# Mutating a nanobody against a Rhodobacterales universal stress protein

Target, a universal stress protein from Rhodobacterales: MTKTVLVAVDLAHREDQAALLKRAEQMADLDGATLAVVTVLPDFKMSMVSTFFSDQHTHDMAEETRKALHAFVLETLGHDDDVKHIVRMGNVYEEVLQTAKELGADLIVVGAHRPDLADYLMGPNAARVARHAKCSVLIAR

Starting nanobody, numbered sequentially and not by an antibody scheme: DVQLVESGGGLVQPGGSLRLSCAASESIFSGSTMAWYRQGPGEQRELVAVIFSDGVTAYADSVKGRFTISRDNAKNMVYLLMSNLRPEDTAVYYCNRIFLGPWGQGTQVTVSS

Here is the predicted structure of the unmutated complex.
């Protein structure tokens, strides 16, 4: 019995992400499961250079992202307060897998990366999640 | 109502300079961390420069020392001054809040001899 469904969304590609989120909600609803939504920022300190960069700036970015995630969920699903919202920083597939482990997720929902319409190849993050997950994975196209 | 308009791109020779501009709605801009991204042919969009609301900046290693991001909070404007341009800087440049859509049309920068 599914108790927790985790969906990974990319707020930079919102068109595809609304359908993804709605699909994850449908899956959660089948068993009355909790829906959790994760979005992953790149590790900002590892990828960017600044003399004055501080932990407060990292926190502010995460908070901005969390507010945007709440707004996206509310706008897409019509409700927000019964959904878990998770912001991670690091490698996308690793952080999604770690989040699923921490939550005890029974299903992970991820979108396929689509560089163009003629290319049906699964994106590297979705493929890696499917390969390494310890639970079921739904790859939504 | 979310609106972003990038401008200032163009064709420039190697070693040249351009200044890109981004006009953002107040709802996007106020209190937000703003960034410039770029997407080269056949590449994924990558983060180039970031400016926090307090004015602190950060840069990708590939543009450090050549690009300068700045903001004008009174005008809701973000700028990217690009100097010593190289052919590998050729891309469509986008402005946005950090990792948050939707995206504008971007502005094309082409560095070619």
């Amino acid at each position: 019995m599914t108790k927790t469904v985790l969906v990974a969304v990319d707020l930079a590609h919102r068109e595809d992400q609304a359908a993804l989120l709605k699909r994850a909600e449908q899956m959660a609803d089948l068993d009355g499961a909790t829906l959790a939504v994760v979005t992953v920022l790149p590790d900002f300190k590892m990828s960017m250079v600044s003399t004055f960069f501080s932990d407060q700036h990292t926190h502010d970015m995460a908070e901005e992202t969390r507010k945007a995630l709440h707004a996206f969920v509310l706008e897409t699903l019509g409700h927000d307060d019964d959904v878990k919202h998770i912001v991670r920083m690091g490698n996308v597939y690793e952080e999604v897998l770690q989040t699923a482990k921490e939550l005890g997720a029974d299903l992970i929902v991820v979108g396929a990366h689509r560089p163009d319409l003629a290319d049906y190849l699964m994106g590297p993050n979705a493929a890696r999640v499917a390969r390494h997950a310890k639970c079921s994975v739904l790859i939504a196209r | 109502d979310v609106q972003l308009v990038e401008s200032g791109g163009g064709l420039v020779q190697p070693g040249g300079s351009l200044r890109l501009s981004c006009a953002a709605s107040e709802s996007i801009f106020s209190g937000s961390t703003m960034a410039w991204y770029r997407q080269g042919p056949g590449e994924q969009r990558e983060l180039v420069a970031v400016i926090f609301s307090d004015g602190v900046t950060a840069y990708a290693d590939s543009v450090k020392g050549r690009f300068t991001i700045s903001r004008d909070n009174a005008k809701n404007m973000v700028y990217l001054l690009m100097s010593n341009l190289r052919p590998e800087d050729t891309a469509v440049y986008y402005c946005n809040r950090i990792f948050l859509g939707p995206w504008g049309q971007g502005t094309q920068v082409t560095v070619s001899s």

Every structure and every verdict on binding here is computed, not measured.

## 1. F99K

F99K, in CDR3, is strongly disfavored by the calculation relative to the starting nanobody, our first reference. F99 rests against target L41 and P42, whereas the lysine variant cannot be placed reliably on the target. That patch is nonpolar, so a flexible, charged side chain is probably a poor substitute for the ring. We keep F99.

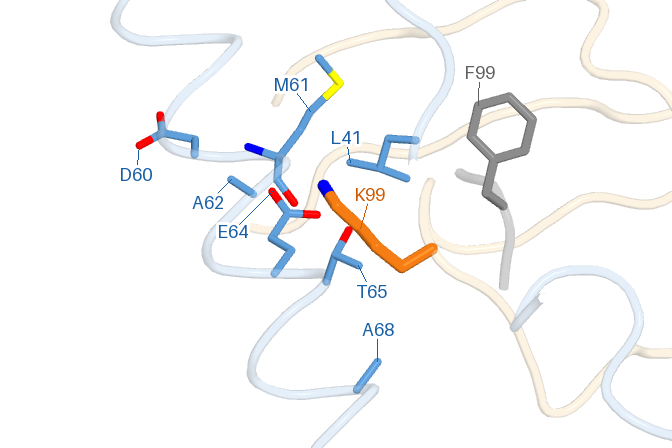
F99K near target L41, M61, E64 and T65, with the old side chain in gray, the new one in orange and target residues in blue. Here and below, any dashes link polar atoms that lie close in one sampled model; only those that persist from model to model count as bonds in the text.

## 2. F99P

With F99P, the nanobody is predicted to bind worse. Proline touches target T65 in place of L41 and P42, and the binder shifts. Its T33 loses the hydrogen bonds to target E64, and its G101 loses the backbone pairing with target L11. Proline is nonpolar, but its short reach and constrained backbone may unsettle the loop. The reference stands.

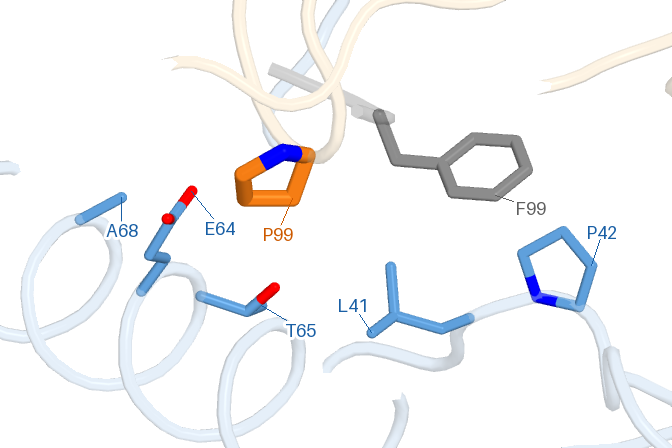
F99P with target L41, P42, E64, T65 and A68.

## 3. T33H, V56Y, A58W

Together, T33H, V56Y and A58W are predicted to be severely damaging. In the reference, T33 of CDR1 hydrogen-bonds to target E64, while in CDR2, V56 contacts target F52 and H57 and A58 contacts target M48. The variant yields no trustworthy complex. Putting rings at these compact positions could crowd the interface, though we cannot single out one mutation. None is kept.

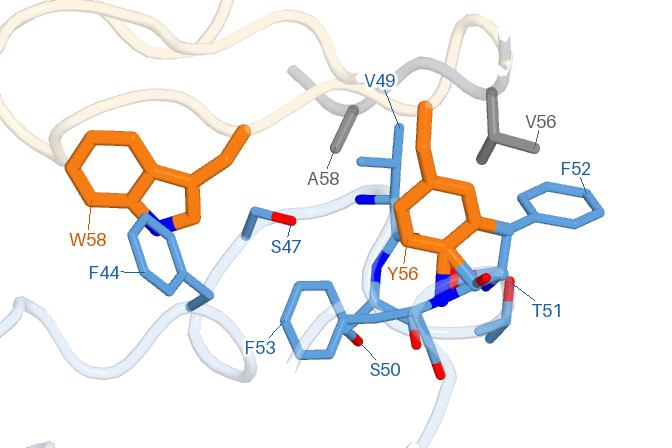
V56Y and A58W beside target F44, V49, S50, F52 and F53.

## 4. I98V

The CDR3 mutation I98V is predicted to be tolerated, scarcely changing the result. I98 lies against target F44 and M61, while valine, one carbon shorter, only grazes M61. A smaller branched hydrophobe seems to serve despite the reduced contact. With no gain, the reference retains isoleucine.

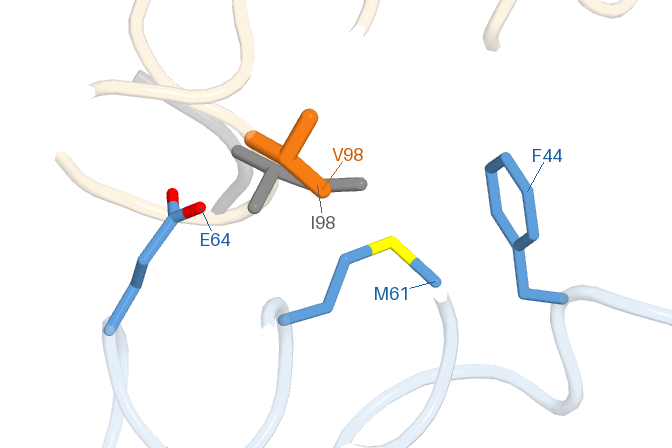
I98V with target F44, M61 and E64.

## 5. T33V, F52V, Y59E

The design combining T33V, F52V and Y59E is predicted to bind far worse, and its position on the target is uncertain. T33V removes the hydroxyl that bonds to target E64. F52V takes away the CDR2 ring that spans target F44, F53, H57 and M61. Y59E adds a charge where the binder's backbone pairs with that of target V49. Any of these could contribute, and all are dropped.

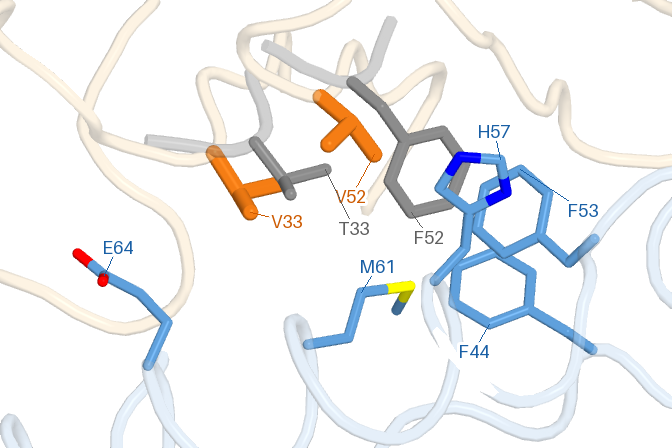
F52V and T33V with target F44, F53, H57, M61 and E64.

## 6. S32R, V56S, I98A

The calculation heavily disfavors the combination of S32R, V56S and I98A. In the reference, S32 of CDR1 just brushes target E64, V56 covers target F52 and H57, and I98 reaches target F44 and M61. Arginine might in principle pair with E64, but no dependable model shows this. Stripping nonpolar surface from both CDR2 and CDR3 is a plausible cause, although the mutations are not separated. The reference is unchanged.

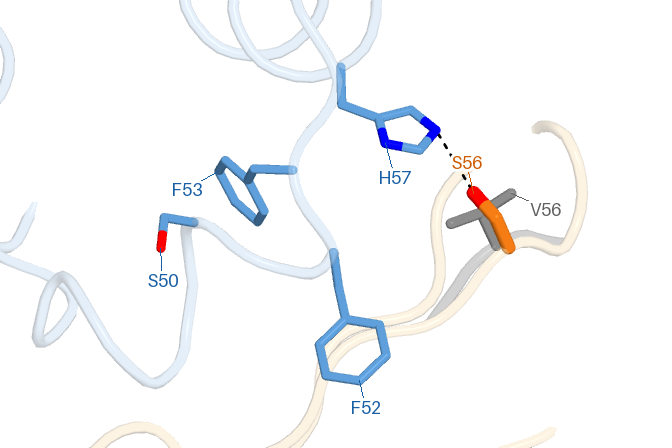
V56S beside target S50, F52, F53 and H57.

## 7. D54V

D54V, in CDR2, is predicted to be highly damaging by itself. The aspartate hydrogen-bonds to target H57, and with valine the calculation finds no convincing arrangement of the complex. A valine side chain cannot make that bond, which suggests that this polar contact helps position the loop. D54 stays.

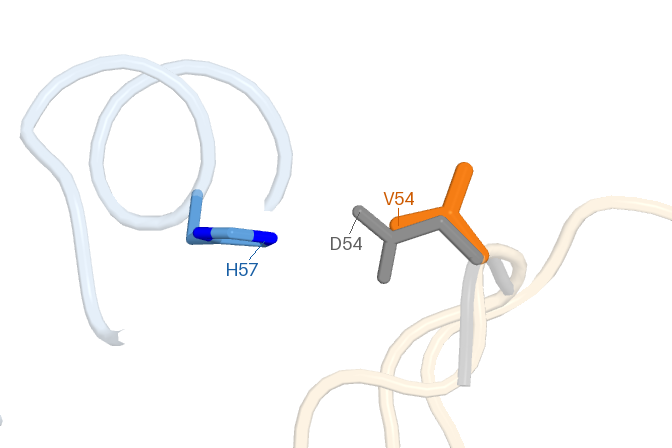
D54V near target H57, with the variant superimposed on the earlier design's pose.

## 8. D54E

D54E is also disfavored by the calculation, though less severely. Glutamate preserves the hydrogen bond to target H57, and binder V50 even gains contact with target M48, so the contacts do not explain the decline. Perhaps the longer side chain makes the same bond with poorer geometry or a greater loss of freedom. We keep aspartate.

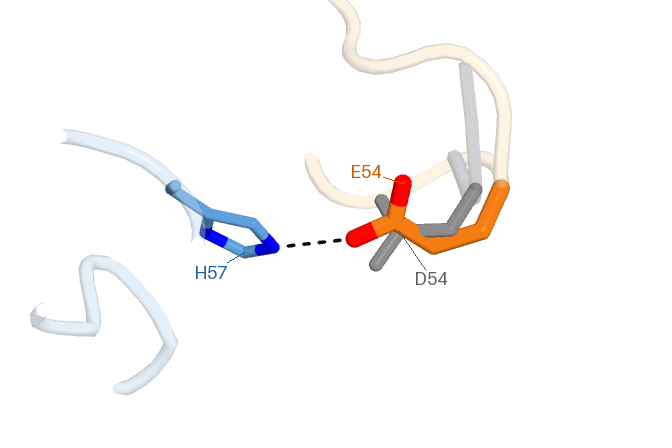
D54E with target H57.

## 9. V56G

The V56G design is predicted to bind worse than the reference. Valine sits against target F52 and H57, and glycine hardly reaches either. This mutation isolates position 56 and suggests that its side chain usefully covers those rings, although glycine may also loosen CDR2. Valine is retained.

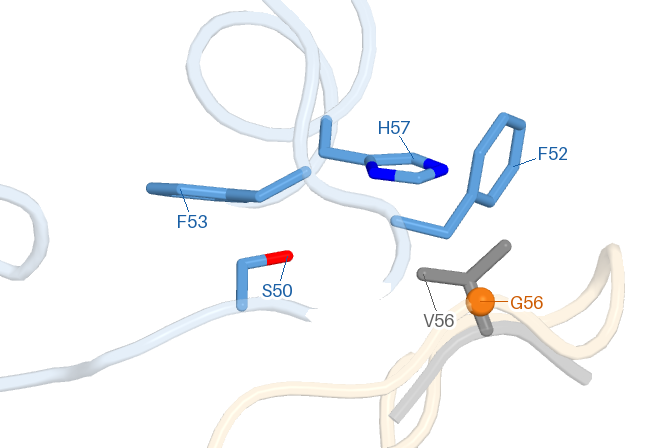
V56G with target S50, F52, F53 and H57.

## 10. P102K

P102K, in CDR3, is predicted to be damaging. Neither residue makes a persistent contact with the target, and the differences appear elsewhere: binder L100 loses target L11 and A68, while binder D61 picks up target V49. I would infer that proline shapes the loop so that L100 can reach its site. P102 remains.

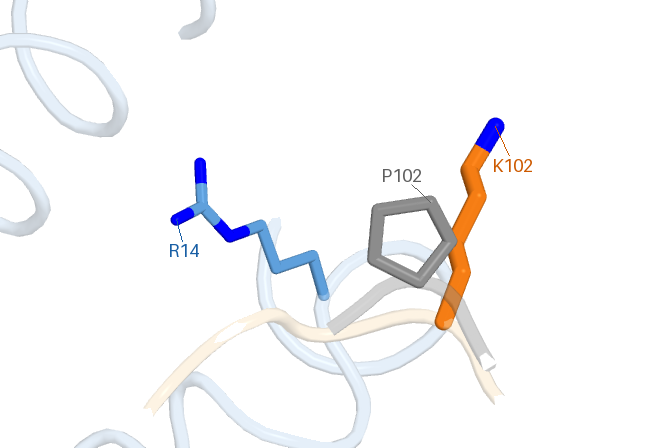
P102K in the vicinity of target R14.

## 11. F52N

With F52N in CDR2, the nanobody is predicted to bind much worse. The binder's phenylalanine lies among target F44, F53, H57 and M61, and the asparagine variant has no reliable docking position. A small polar amide probably cannot fill this aromatic, largely hydrophobic site. The loss of this ring could also account for design 5. The reference holds.

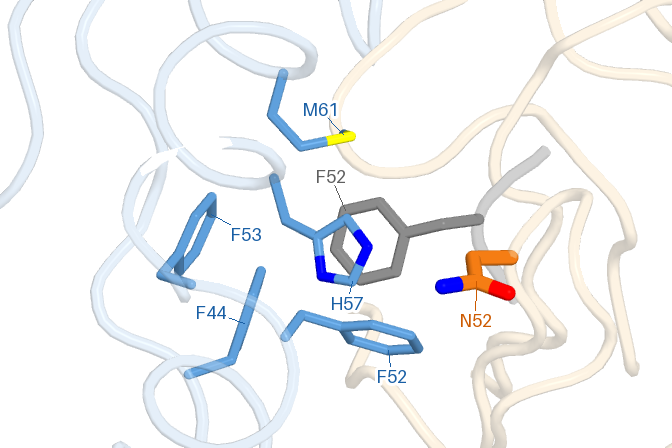
Binder mutation F52N amid target F44, F52, F53, H57 and M61.

## 12. G101S

G101S, in CDR3, is predicted to be advantageous. Glycine offers only its backbone pairing with target L11. Serine keeps that pairing, adds a side-chain hydrogen bond to the L11 backbone, and touches target A12 and R14. A small hydroxyl side chain seems well suited to fastening this target loop without displacing it. This design becomes the reference.

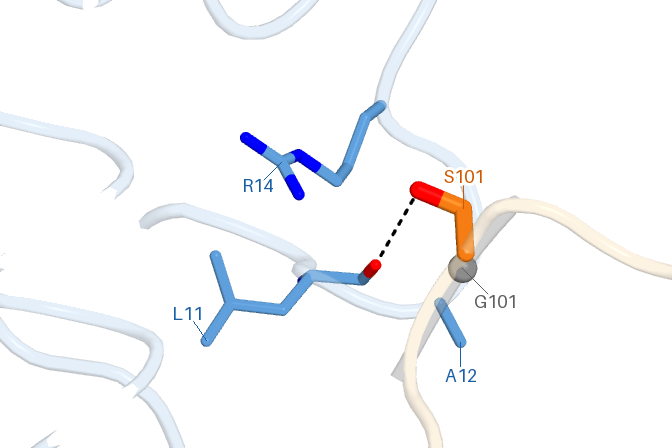
G101S with target L11, A12 and R14.

## 13. S32A

Added to the new reference, S32A is disfavored by the calculation. Both serine and alanine only skim target E64, but CDR3 changes partners. Binder R97 gains a salt bridge to E64, and binder L100 gains contact with E64 and a backbone hydrogen bond to target R14. Meanwhile, binder F99 leaves target F44, and binder S101 loses its hydrogen bonds to target L11.

The new contacts apparently do not repay those losses, and why so small a mutation rearranges them is unclear. It is not carried forward.

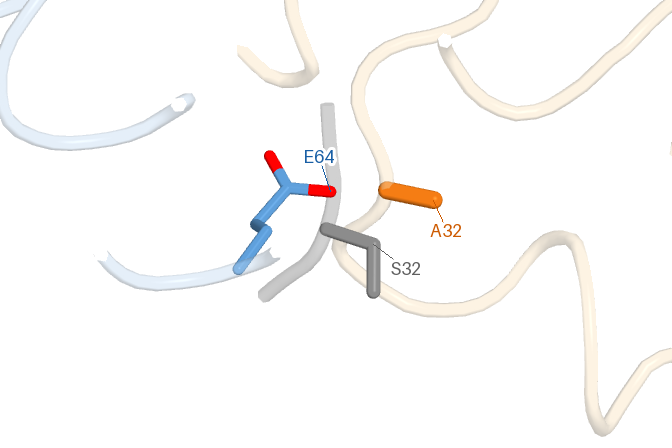
S32A beside target E64.

## 14. D54S, V56I, Y59F

Combined in CDR2, D54S, V56I and Y59F are predicted to be very damaging, leaving the binding mode unresolved. D54S removes the carboxylate that bonds to target H57, V56I adds bulk against target F52 and H57, and Y59F deletes a hydroxyl from the residue whose backbone pairs with target V49. Designs 7 and 8 make D54S the natural suspect, but it is not tested alone. We stay with design 12.

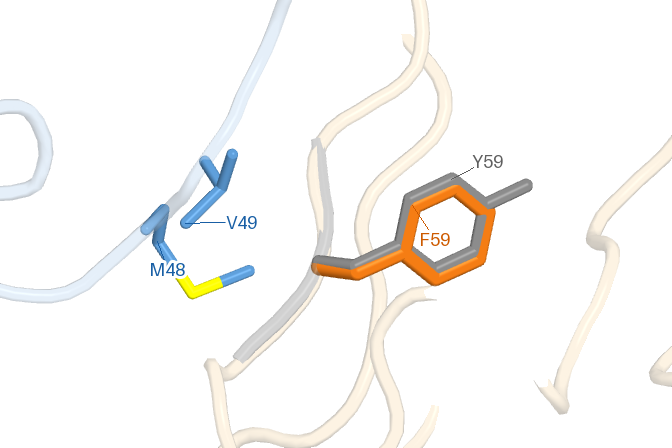
Y59F near target M48 and V49, with the variant overlaid on the earlier design's pose.

## 15. S30K, F52W, F99Y

The design carrying S30K, F52W and F99Y is predicted to bind better. Position 30, in CDR1, has no lasting target contact before or after. Binder W52 keeps the phenylalanine's contacts with target F53, H57 and M61 and adds a hydrogen bond to the H57 backbone, as an indole NH can. Neighboring V56 now reaches target F53.

In the reference, binder F99 touches target P42 and F44. Y99 holds these, extends to target L41 and A12, and pairs its backbone with that of A12. Both ring substitutions thus preserve aromatic packing while broadening the interaction, a plausible explanation even though we cannot divide the credit. All three mutations enter the reference.

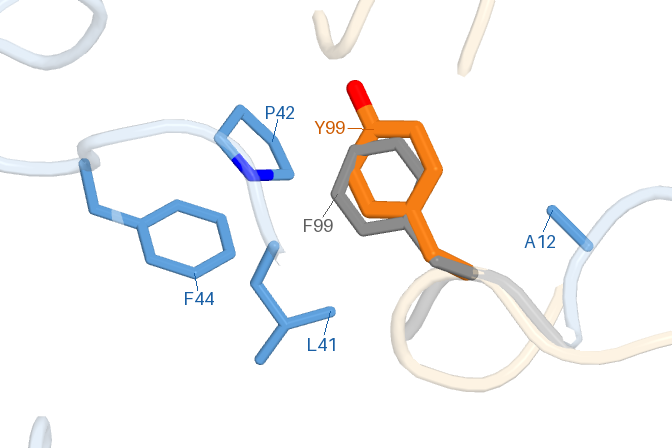
F99Y with target A12, L41, P42 and F44.

## 16. T33K

T33K is predicted to bind far worse than this reference. Threonine touches target M61 and hydrogen-bonds to target E64 through both backbone and side chain. Lysine keeps only the M61 contact, forming no salt bridge with E64, and the binder moves. Binder I98 trades target F44 and M61 for E64, binder D61 loses target V49, and framework R45 finds a hydrogen bond to target H13.

The site appears to need threonine's short hydrogen-bonding geometry more than a complementary charge. That also fits designs 3 and 5, which replaced T33 among other residues. Threonine is kept.

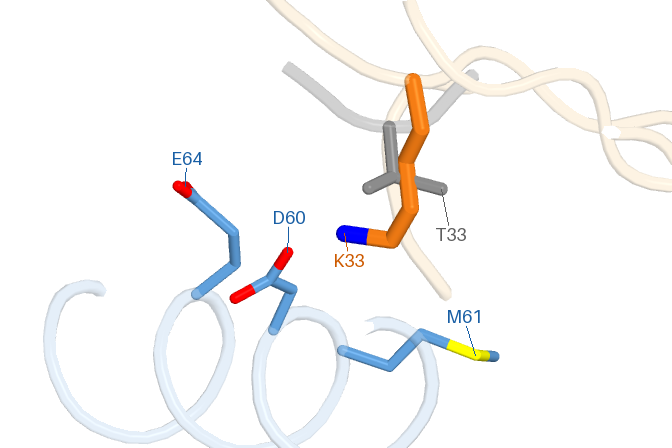
T33K with target D60, M61 and E64.

## 17. S32W

The calculation favors S32W over the reference. Where serine makes only glancing contact with target E64, tryptophan lies against it, and neighboring T33 keeps its hydrogen bonds. The broad indole probably covers the aliphatic part of the glutamate, something neither serine nor alanine is large enough to do. The mutation is carried forward.

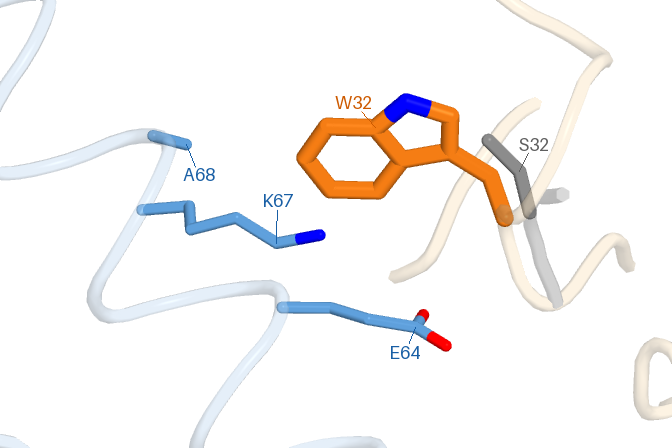
S32W with target E64, K67 and A68.

## What this target wants from a binder

Design 17 is the best overall. It carries S30K, S32W, F52W, F99Y and G101S, has a confidently modelled interface, and is predicted to bind far better than the starting nanobody.

Final sequence: DVQLVESGGGLVQPGGSLRLSCAASESIFKGWTMAWYRQGPGEQRELVAVIWSDGVTAYADSVKGRFTISRDNAKNMVYLLMSNLRPEDTAVYYCNRIYLSPWGQGTQVTVSS

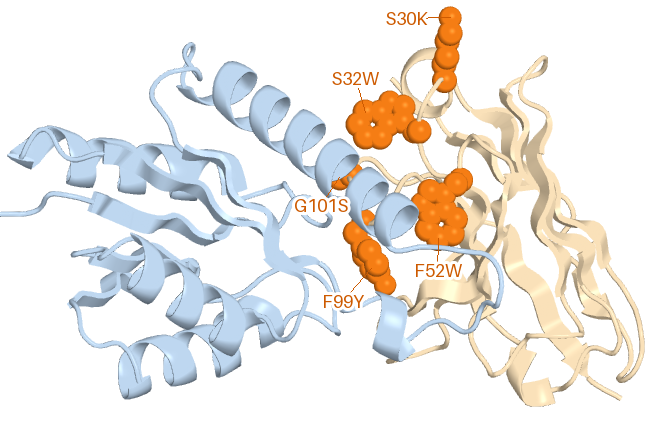
The final complex, with the target in pale blue, the binder in pale orange and side chains that differ from the start as orange spheres.

The predictions favor aromatic residues at binder positions 52 and 99, facing target F53, H57 and M61 and target L41, P42 and F44, respectively. Tryptophan and tyrosine do best there, with the caveat that they arrive together and alongside K30, which has no evident role. Smaller hydrophobes complete the surface: V56 against target F52 and H57, isoleucine or valine at 98 near target M61, and L100 against target L11 and A68.

Around this core, the calculation prefers short polar side chains: T33 for target E64, D54 for target H57 and S101 for the backbone of target L11. Position 32 benefits from a broad ring over E64, and P102 seems to support CDR3 indirectly. The final model also retains the starting contacts of binder L47, T57, A58, Y59 and K64 along target F44 and M48 to S50, and of binder W103 with target A12.

The predictions argue against lysine or proline at 99, a small polar residue at 52, glycine at 56, alanine at 32, and lysine at 33 or 102. Even lengthening D54 to glutamate is disfavored. The favored designs add contact while preserving the hydrogen bonds to target L11, H57 and E64.